# Fitting an antibody Fv to the helix and strand face of a bacterial metal-binding protein

The site on this bacterial metal-binding protein mixes two kinds of chemistry. Leucine, methionine and phenylalanine side chains lie among arginines and glutamates, spread over a helix and a neighbouring strand. A binder has to cover the nonpolar patches while leaving the charged groups with water or a suitable partner.

Target sequence: MDFRRSLEMSLSREEFLRLLGAAVGPFVVAGDTVRRSGGDRNWSIRLVPLADRRMGAVVVPRHRVEILLEGCSEGEAAAFMERFHRGFLRGGG

Starting Fv: VH: EVQLVESGGGLVQPGGSLRLSCAASGFTLDYTFYHWVRQAPGKGLEWVASISTNGIMKSYADSVKGRFTISADTSKNTAYLQMNSLRAEDTAVYYCARGDPKHLGNGLAYWGQGTLVTVSS VL: DIQMTQSPSSLSASVGDRVTITCRASQSDVTEVAWYQQKPGKAPKLLIYSTDKLQSGVPSRFSGSRSGTDFTLTISSLQPEDFATYYCQQDSLLNWDEATFGQGTKVEIK

Co-folded model of the target and the binder:
Amino acid sequence: MDFRRSLEMSLSREEFLRLLGAAVGPFVVAGDTVRRSGGDRNWSIRLVPLADRRMGAVVVPRHRVEILLEGCSEGEAAAFMERFHRGFLRGGG
Amino acid sequence: EVQLVESGGGLVQPGGSLRLSCAASGFTLDYTFYHWVRQAPGKGLEWVASISTNGIMKSYADSVKGRFTISADTSKNTAYLQMNSLRAEDTAVYYCARGDPKHLGNGLAYWGQGTLVTVSS
Amino acid sequence: DIQMTQSPSSLSASVGDRVTITCRASQSDVTEVAWYQQKPGKAPKLLIYSTDKLQSGVPSRFSGSRSGTDFTLTISSLQPEDFATYYCQQDSLLNWDEATFGQGTKVEIK
């Protein structure tokens, strides 16, 4: 089954990639898209920059994060999303 | 003793703005989501917006997208809802709620008392 | 968008009755539901999370189940304190960004 999600995330591309690797493992980058490293492509993520938000003198980068999980069981998709959420809930700062 | 306390409600004219705050206390360091849920008089619950406690992950209901902005200040354990371009249908009690960090779904284990927003001429 | 449709919208029951409330998800990727109880003038109280897991401090007469896109809250033997309005909510982590509630079910004394 296929799952597609679109999220707004307030962080830089660089921090996103760092946290992603820690959360869900190795990936390869192709332009604005990242994909699972290692053969099958059961997940991919597209990063779309959004207009920065200003908080006084501080500029906060923002992205739309488009997640695609292909060929996953319900359990596999839930496990991926759990790792994703835990990684990004504990990251940043 | 875990508490969530909403503030910032009041009477405002259509097209106006309000900023709601949700102050959290009694939570140990945790990683979950703040949620804003509203309830119009005599009506059911409506989810409005969510933000992770670190401010990174956000989502909005379609009815408020583009008009409301959710934010969080991790150092103050506080979430905010900036409400712009207010309409009569935004009149409601606004609850702040928070999930249990052990259960990453949308289940809201902790709720505040609510703050009333009235949008009227 | 995800819609959660509760049935019935209201019901009358007596103390001791078995009460069943159904919540239907509009999409098959809604895999978990939370259930809430709300009394007039009070904030909602979480009863069930992740479809069938009982929140701490909630009596065991409350239970939840799933069959496809239909989710059920059951009160095995209704007590006087159970007369309230009940809401379901989309609770699946797969759809965390749409925390949609059902429209509510009012349980009244007969």
């Amino acid at each position: 089954m296929d799952f597609r999600r679109s999220l707004e995330m307030s962080l830089s591309r660089e921090e996103f990639l760092r946290l992603l690797g820690a959360a869900v493992g190795p990936f390869v980058v192709a332009g604005d898209t990242v994909r699972r490293s290692g053969g099958d492509r059961n997940w991919s993520i597209r990063l779309v920059p959004l207009a920065d938000r200003r908080m006084g003198a501080v500029v906060v980068p923002r992205h739309r994060v488009e997640i695609l999980l292909e060929g996953c069981s319900e359990g596999e998709a839930a496990a991926f999303m759990e790792r994703f959420h835990r990684g990004f809930l504990r990251g940043g700062g | 003793e875990v508490q969530l306390v909403e503030s910032g409600g009041g009477l405002v004219q259509p097209g106006g703005s309000l900023r709601l705050s949700c102050a959290a206390s009694g939570f140990t360091l945790d990683y979950t989501f703040y949620h804003w849920v509203r309830q119009a008089p005599g009506k059911g619950l409506e989810w409005v917006a969510s933000i992770s406690t670190n401010g990174i992950m956000k989502s909005y209901a379609d009815s408020v997208k583009g008009r409301f902005t959710i934010s969080a200040d991790t150092s103050k354990n506080t979430a905010y809802l900036q409400m712009n371009s207010l309409r009569a249908e935004d009149t409601a009690v606004y609850y702040c709620a928070r999930g249990d960090p052990k259960h990453l779904g949308n289940g809201l284990a902790y709720w505040g008392q609510g703050t009333l927003v009235t949008v009227s001429s | 968008d995800i819609q959660m449709t509760q049935s019935p919208s209201s019901l009358s029951a007596s103390v001791g009755d078995r009460v069943t409330i159904t919540c239907r998800a509009s999409q098959s990727d809604v895999t978990e539901v939370a259930w809430y109880q709300q009394k007039p003038g009070k904030a909602p109280k979480l009863l069930i999370y992740s479809t069938d897991k009982l929140q701490s401090g909630v009596p065991s007469r409350f239970s939840g189940s799933r069959s496809g896109t239909d989710f059920t809250l059951t009160i095995s033997s209704l007590q006087p304190e159970d007369f309230a309005t009940y809401y379901c909510q989309q609770d699946s982590l797969l759809n965390w960004d749409e925390a949609t509630f059902g429209q509510g079910t009012k349980v009244e004394i007969k």

All structures and binding effects here are computed rather than measured, and they may be mistaken. Binder residues carry a VH or VL label, and residues without one belong to the target. Numbering runs sequentially along each chain and follows no antibody scheme.

## The CDR loops along the helix and strand

Design 1 makes VH P101→S in CDR-H3, where the proline only grazes target R86. If this mutation is introduced, binding is predicted to stay about the same. The serine finds no lasting partner, while a salt bridge appears elsewhere between VL E98 and target R5. The proline ring seems to contribute little, and the starting Fv remains the running best.

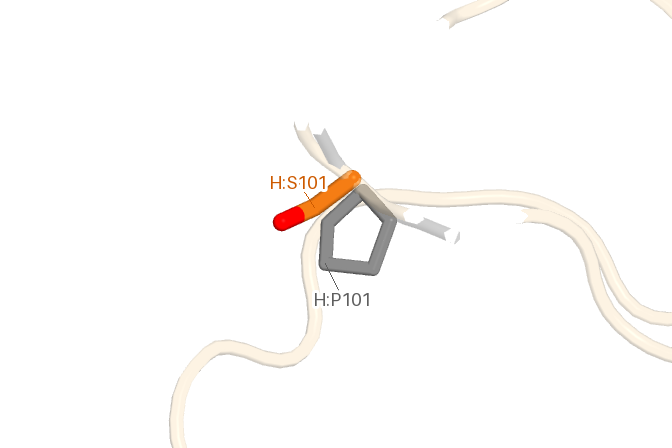
VH P101→S, with the old side chain gray and the new one orange; target residues, blue in close-ups, are too distant to appear here. The close-ups each come from a single predicted structure, whose polar contacts are dashed; some don't hold up in repeat predictions, and the text doesn't count them.

Design 2 combines VH M57→W, VH K102→Y and VL T31→Y. The methionine rests on target F84, H85 and F88, the lysine brushes R86, and the threonine lies against E74. According to the prediction, this variant binds far worse than the running best. It has no reliable placement on the target, so its contacts cannot be read. Three added aromatic side chains may crowd the helix, but no single one can be blamed.

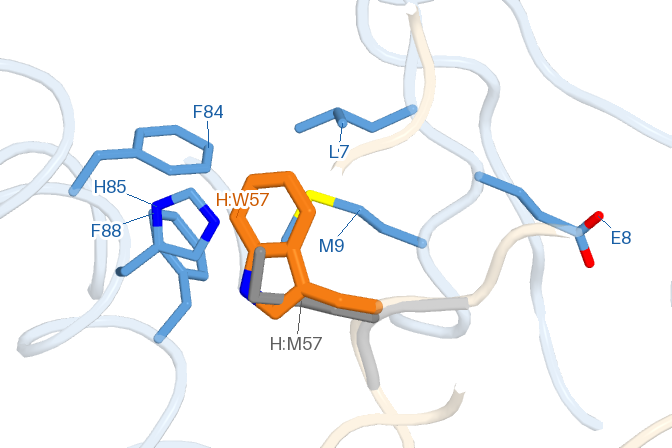
VH M57→W, overlaid on the earlier pose, with target L7, E8, M9, F84, H85 and F88.

Design 3 makes VL L93→Y in CDR-L3, where the leucine sits against target E82 and H85. After this mutation, the predicted affinity is much lower. The complex no longer settles into a trustworthy arrangement. A likely reason is that the space beside the helix cannot accommodate a long, rigid aromatic side chain.

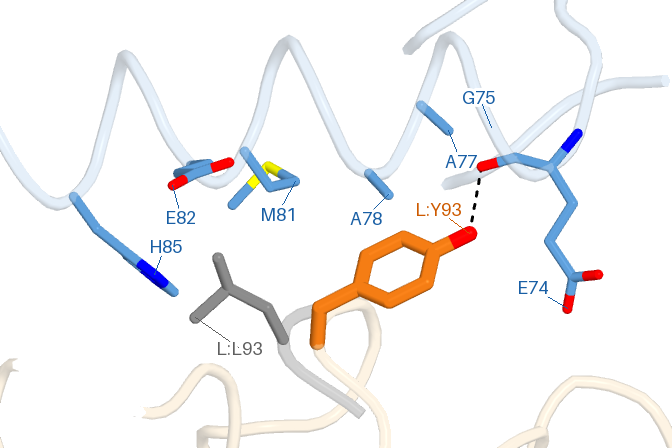
VL L93→Y beside target A77, A78, M81, E82 and H85.

Design 4 joins VH M57→Q, VH L104→W and VL L93→F. The original residues touch, respectively, the target's F84, H85 and F88 cluster, its R86, and its E82 and H85 pair. Per the model, the combination probably impairs recognition. No dependable binding geometry emerges. The result fits a poor tolerance for rings at VL 93, although the polar glutamine or the bulky tryptophan could also be responsible.

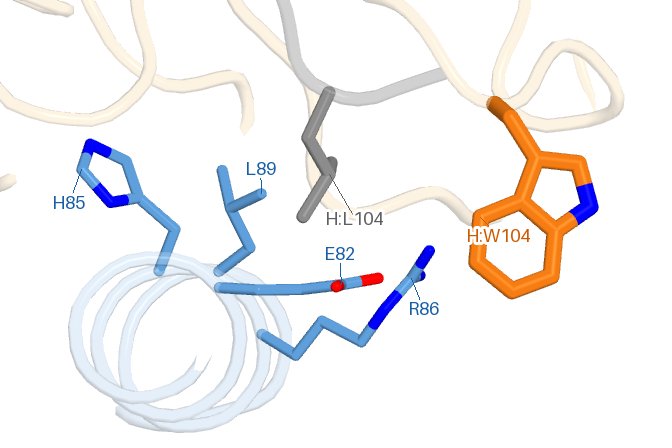
VH L104→W, overlaid on the earlier pose, with target E82, H85, R86 and L89.

Design 5 makes VH K58→L in CDR-H2. The lysine pairs its backbone with that of target E8, hydrogen-bonds to S10, and holds its positive charge near R53. With leucine introduced here, binding is expected to improve. The new side chain lies against E8, while VL D29 loosens its contact with target F3. Relief of the repulsion with R53 plausibly outweighs the lost bond to S10, and leucine can cover the nonpolar stem of a glutamate. This design becomes the running best.

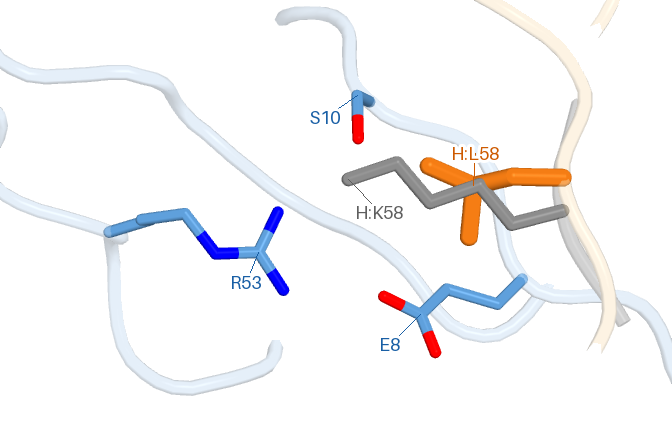
VH K58→L with target E8, S10 and R53.

Design 6 brings together VH F33→G, VL W96→Y and VL D97→N. The phenylalanine covers target H85 and L89, the tryptophan meets L7 and H85, and the aspartate touches L7. The prediction has this variant binding far worse than the running best. The tyrosine keeps only H85, and neither the glycine nor the asparagine holds a stable contact. Removing one ring and shrinking another probably uncovers too much of the surface around H85.

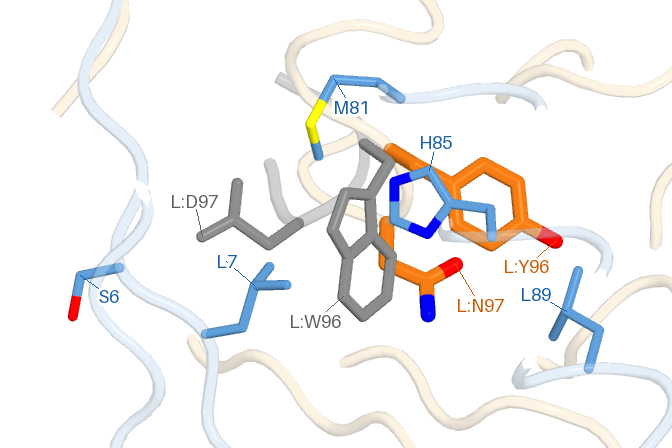
VL W96→Y and VL D97→N with target S6, L7, M81, H85 and L89.

Design 7 makes VL D97→N alone, replacing the aspartate that leans on target L7. After this mutation, the computed affinity is about the same. The asparagine hydrogen-bonds to the backbone of target S6, and VL W96 gains a hydrogen bond to H85. Such bonds may only repay the cost of displacing water. The mutation is not kept, and its neutrality points toward the aromatic replacements as the trouble in design 6.

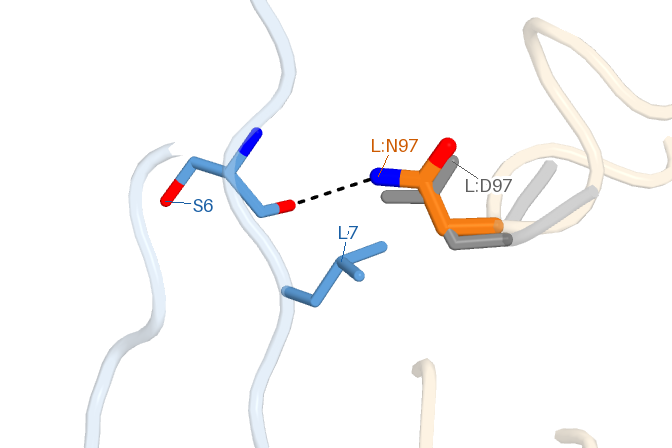
VL D97→N beside target S6 and L7.

Design 8 makes VH L104→I in CDR-H3, where the leucine spans target E82 and R86. Per the model, this probably leaves recognition intact. The isoleucine retains E82 but not R86, which suggests that the contact with the arginine is dispensable. The running best keeps its leucine.

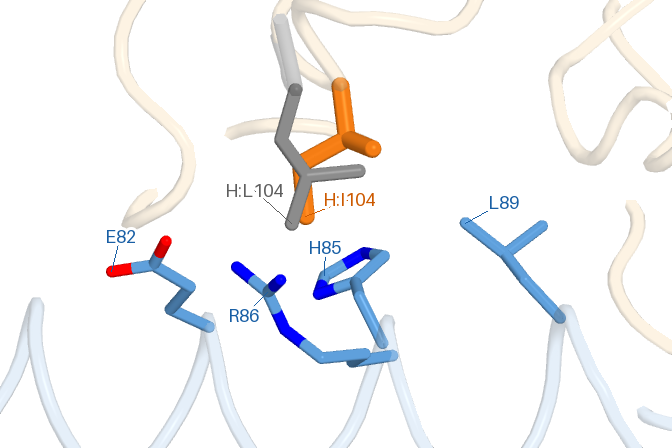
VH L104→I with target E82, H85, R86 and L89.

## CDR-L1, CDR-H1 and their neighbours

Design 9 makes VL D29→E, at an aspartate that now only skims target F3. If the longer acid is introduced, modelled binding stays about level. The glutamate reaches F3 and rests against it, but a charged side chain probably gains little from touching a phenyl ring. The mutation is not carried forward.

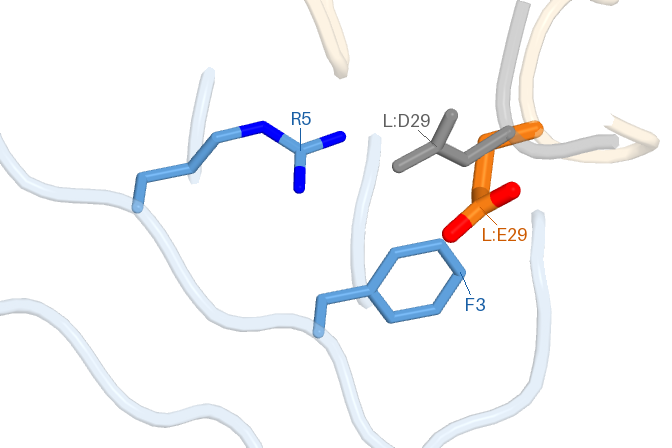
VL D29→E near target F3 and R5.

Design 10 combines VH D30→Y, VH T32→S and VH S52→Y. The aspartate has no regular target partner, and the threonine and serine each lightly touch target L89. According to the prediction, the variant binds much more weakly than the running best. Its position on the target is too uncertain to assign contacts. A tyrosine replacing a small serine near L89 could obstruct the helix, though the other mutations might instead disturb CDR-H1.

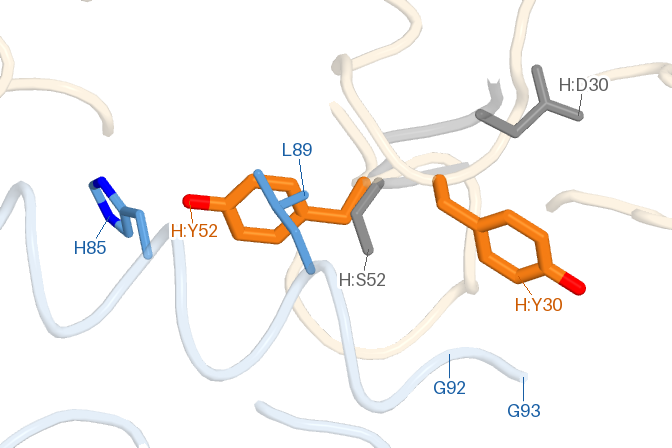
VH S52→Y and VH D30→Y with target H85, L89, G92 and G93.

Design 11 makes VH D30→E, at the same unengaged aspartate. After the exchange, the expected affinity is essentially unchanged. The glutamate also stays free of lasting contacts, as seems reasonable for a conservative change outside the contact surface. The running best stands.

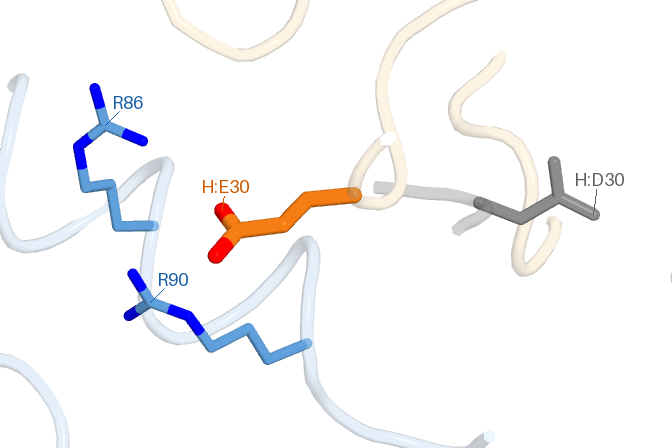
VH D30→E, with the old binder overlaid on the new pose, near target R86 and R90.

Design 12 makes VL S92→F in CDR-L3, where the serine has no persistent contact with the target. Per the model, this probably enhances recognition. The phenylalanine does not engage the target either, but contacts shift elsewhere. VH M57 gains target L7, VH L104 trades E82 for L89, and VL D29 returns to F3, while VL L94 leaves F3 and A77. Direct contact does not explain the gain; the ring may act within the Fv, adjusting how the loops sit. This is the new running best.

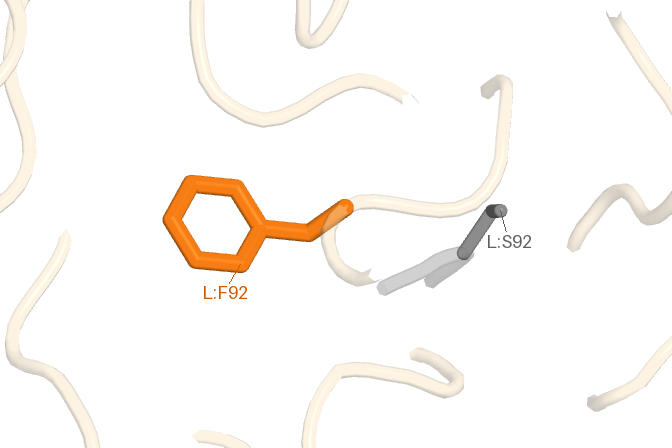
VL S92→F, with no target residue near enough to be drawn.

Design 13 makes VL V30→S in CDR-L1, at a valine with no steady partner on the target. If serine is introduced, binding is predicted to remain much as it is. The serine just reaches target E74, and VL L94 regains A77. Meanwhile VL D29 loses a salt bridge that it makes with R5 in the running best, and VL T31 comes off E74. These changes may cancel or may each be minor. The valine stays.

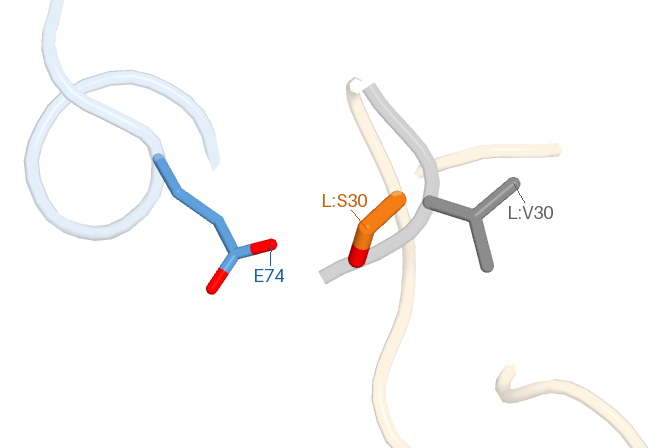
VL V30→S beside target E74.

Design 14 makes VL D29→Q, where the aspartate touches target F3 and pairs with the charge of R5. According to the prediction, this variant binds about as well as the running best. The glutamine keeps F3 and replaces the salt bridge with a hydrogen bond to the backbone of R4, while VL L94 picks up A77. Aspartate, glutamate and glutamine fare alike here, so neither charge nor exact length appears critical. The mutation is not adopted.

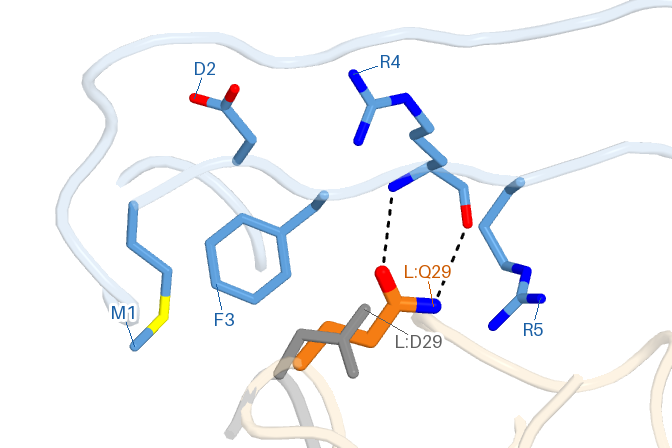
VL D29→Q with target M1, D2, F3, R4 and R5.

## The helix face and the target's N-terminal strand

Design 15 combines VH Y31→D, VH G99→Q and VL L93→K. The tyrosine lies over target L89 and R90, the glycine has no stable contact, and the leucine meets E82 and H85. After these mutations, the predicted affinity is higher, and all three pass into the running best.

VH D31 keeps target L89 and forms a salt bridge with R90, VL K93 rests on A78, and VH Q99 finds no lasting partner. Elsewhere, VL L94 recovers F3 and A77, VL W96 gains E82, and VH L104 releases R86 and L89. The new charge pair is a plausible contributor. So is the lysine, whose flexible chain may fit where a ring does not, in a region that includes the acidic E82. No design separates these effects.

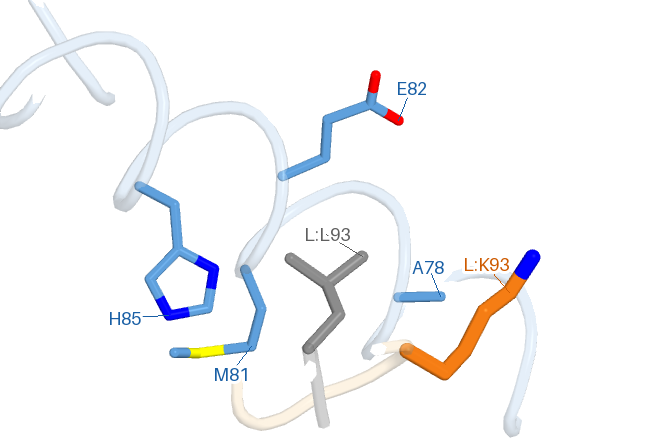
VL L93→K with target A78, M81, E82 and H85.

Design 16 makes VL D97→N on this new background, where the aspartate still touches target L7. Per the model, recognition is probably unaffected. This time the asparagine makes only glancing contacts with target R5, L7 and H85, and VL T31 gains M1. Similar results on two backgrounds suggest that the negative charge at VL 97 matters little. The aspartate is retained.

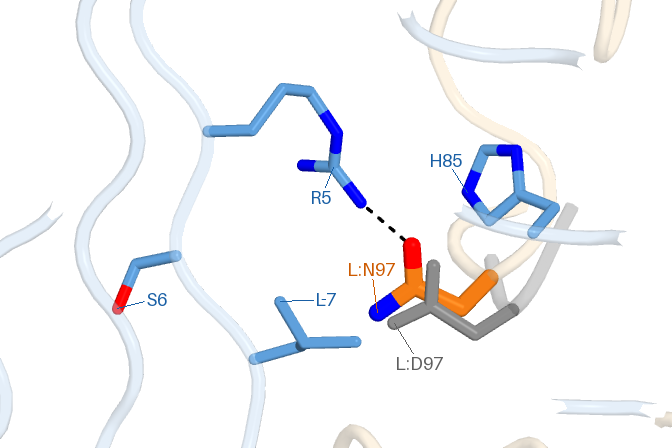
VL D97→N with target R5, S6, L7 and H85.

Design 17 joins VH T32→Q, VH T53→E and VL W96→Y. Both threonines sit at the fringe of target L89, and the tryptophan now lies across E82, H85 and R86. If these mutations are introduced, binding is expected to weaken sharply. The glutamine and glutamate hold no contacts, and the tyrosine reaches only H85. Added packing of VH F33 on H85 and VH M57 on F84 does not compensate. As in design 6, the smaller ring may cover too little of the helix, although the accompanying mutations again prevent a firm assignment. The running best is unchanged.

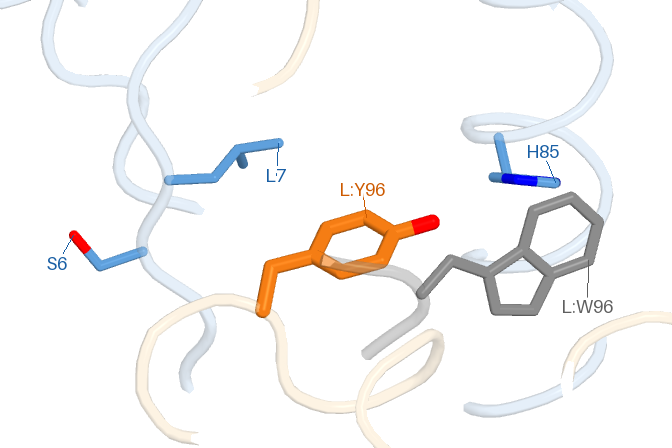
VL W96→Y, with the old binder overlaid on the new pose, beside target S6, L7 and H85.

Design 18 makes VL S28→G, at a serine in slight contact with target M1. According to the prediction, the variant binds much like the running best. The glycine touches M1 just as lightly, so the hydroxyl appears to add little. The serine stays.

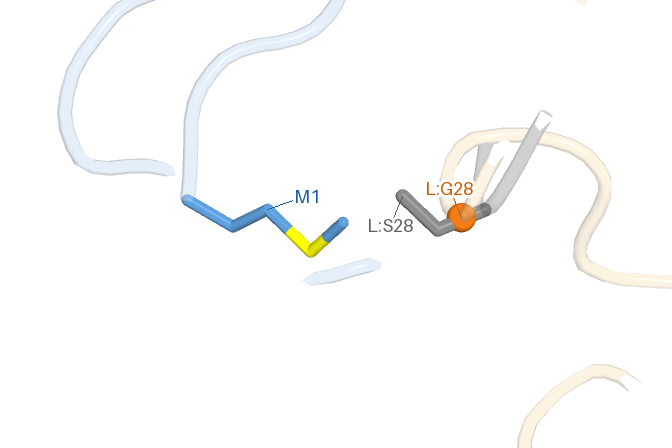
VL S28→G near target M1.

## The whole interface

The best overall is design 15, which is predicted to bind far better than the starting Fv and has a confidently modelled interface. It carries VH Y31→D, VH K58→L, VH G99→Q, VL S92→F and VL L93→K.

Final Fv: VH: EVQLVESGGGLVQPGGSLRLSCAASGFTLDDTFYHWVRQAPGKGLEWVASISTNGIMLSYADSVKGRFTISADTSKNTAYLQMNSLRAEDTAVYYCARQDPKHLGNGLAYWGQGTLVTVSS VL: DIQMTQSPSSLSASVGDRVTITCRASQSDVTEVAWYQQKPGKAPKLLIYSTDKLQSGVPSRFSGSRSGTDFTLTISSLQPEDFATYYCQQDFKLNWDEATFGQGTKVEIK

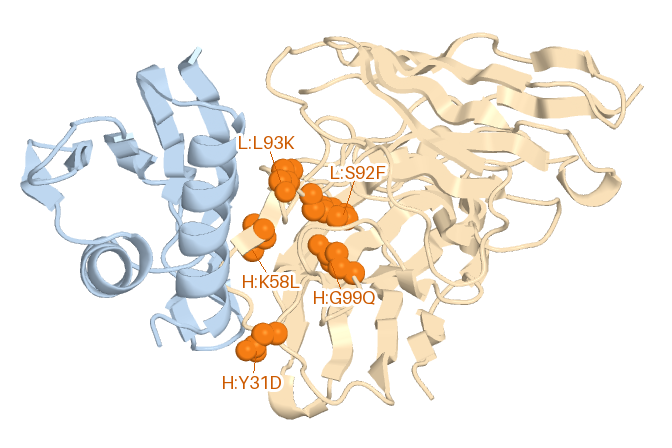
The final complex, with the target pale blue, the binder pale orange and the side chains that differ from the start as orange spheres.

The predictions favor a binder that pairs CDR-H2 with the target strand while covering the adjacent helix. In the final model, VH I56 and VH L58 make backbone hydrogen bonds with target S10 and E8, and VH N54 bonds to the backbone of F88 and L89. The flexible, nonpolar VH M57 bridges strand and helix across L7, M9, H85, F88 and L89. At VH 58, close to target R53, neutral leucine is preferred to lysine.

CDR-L3 carries much of the remaining interface. The favored arrangement has the broad ring of VL W96 over target E82, H85 and R86, and aliphatic VL L94 on F3, A77 and A78. Phenylalanine at VL 92 helps, apparently indirectly. An acid at VH 31 facing target R90, a lysine at VL 93 and a glutamine at VH 99 are supported as a set, and framework residue VL R66 keeps its salt bridge with target E74.

The predictions argue most directly against tyrosine at VL 93 and a positive charge at VH 58. With less certainty, because the mutations come in groups, they also disfavor shrinking VH F33 or VL W96, replacing VH M57 with a bulky or polar residue, and enlarging the small VH residues around target L89. Modest changes at VL 28 to 30, VL 97, VH 30, VH 101 and VH 104 are tolerated but bring no predicted gain, even when they add a contact or a hydrogen bond.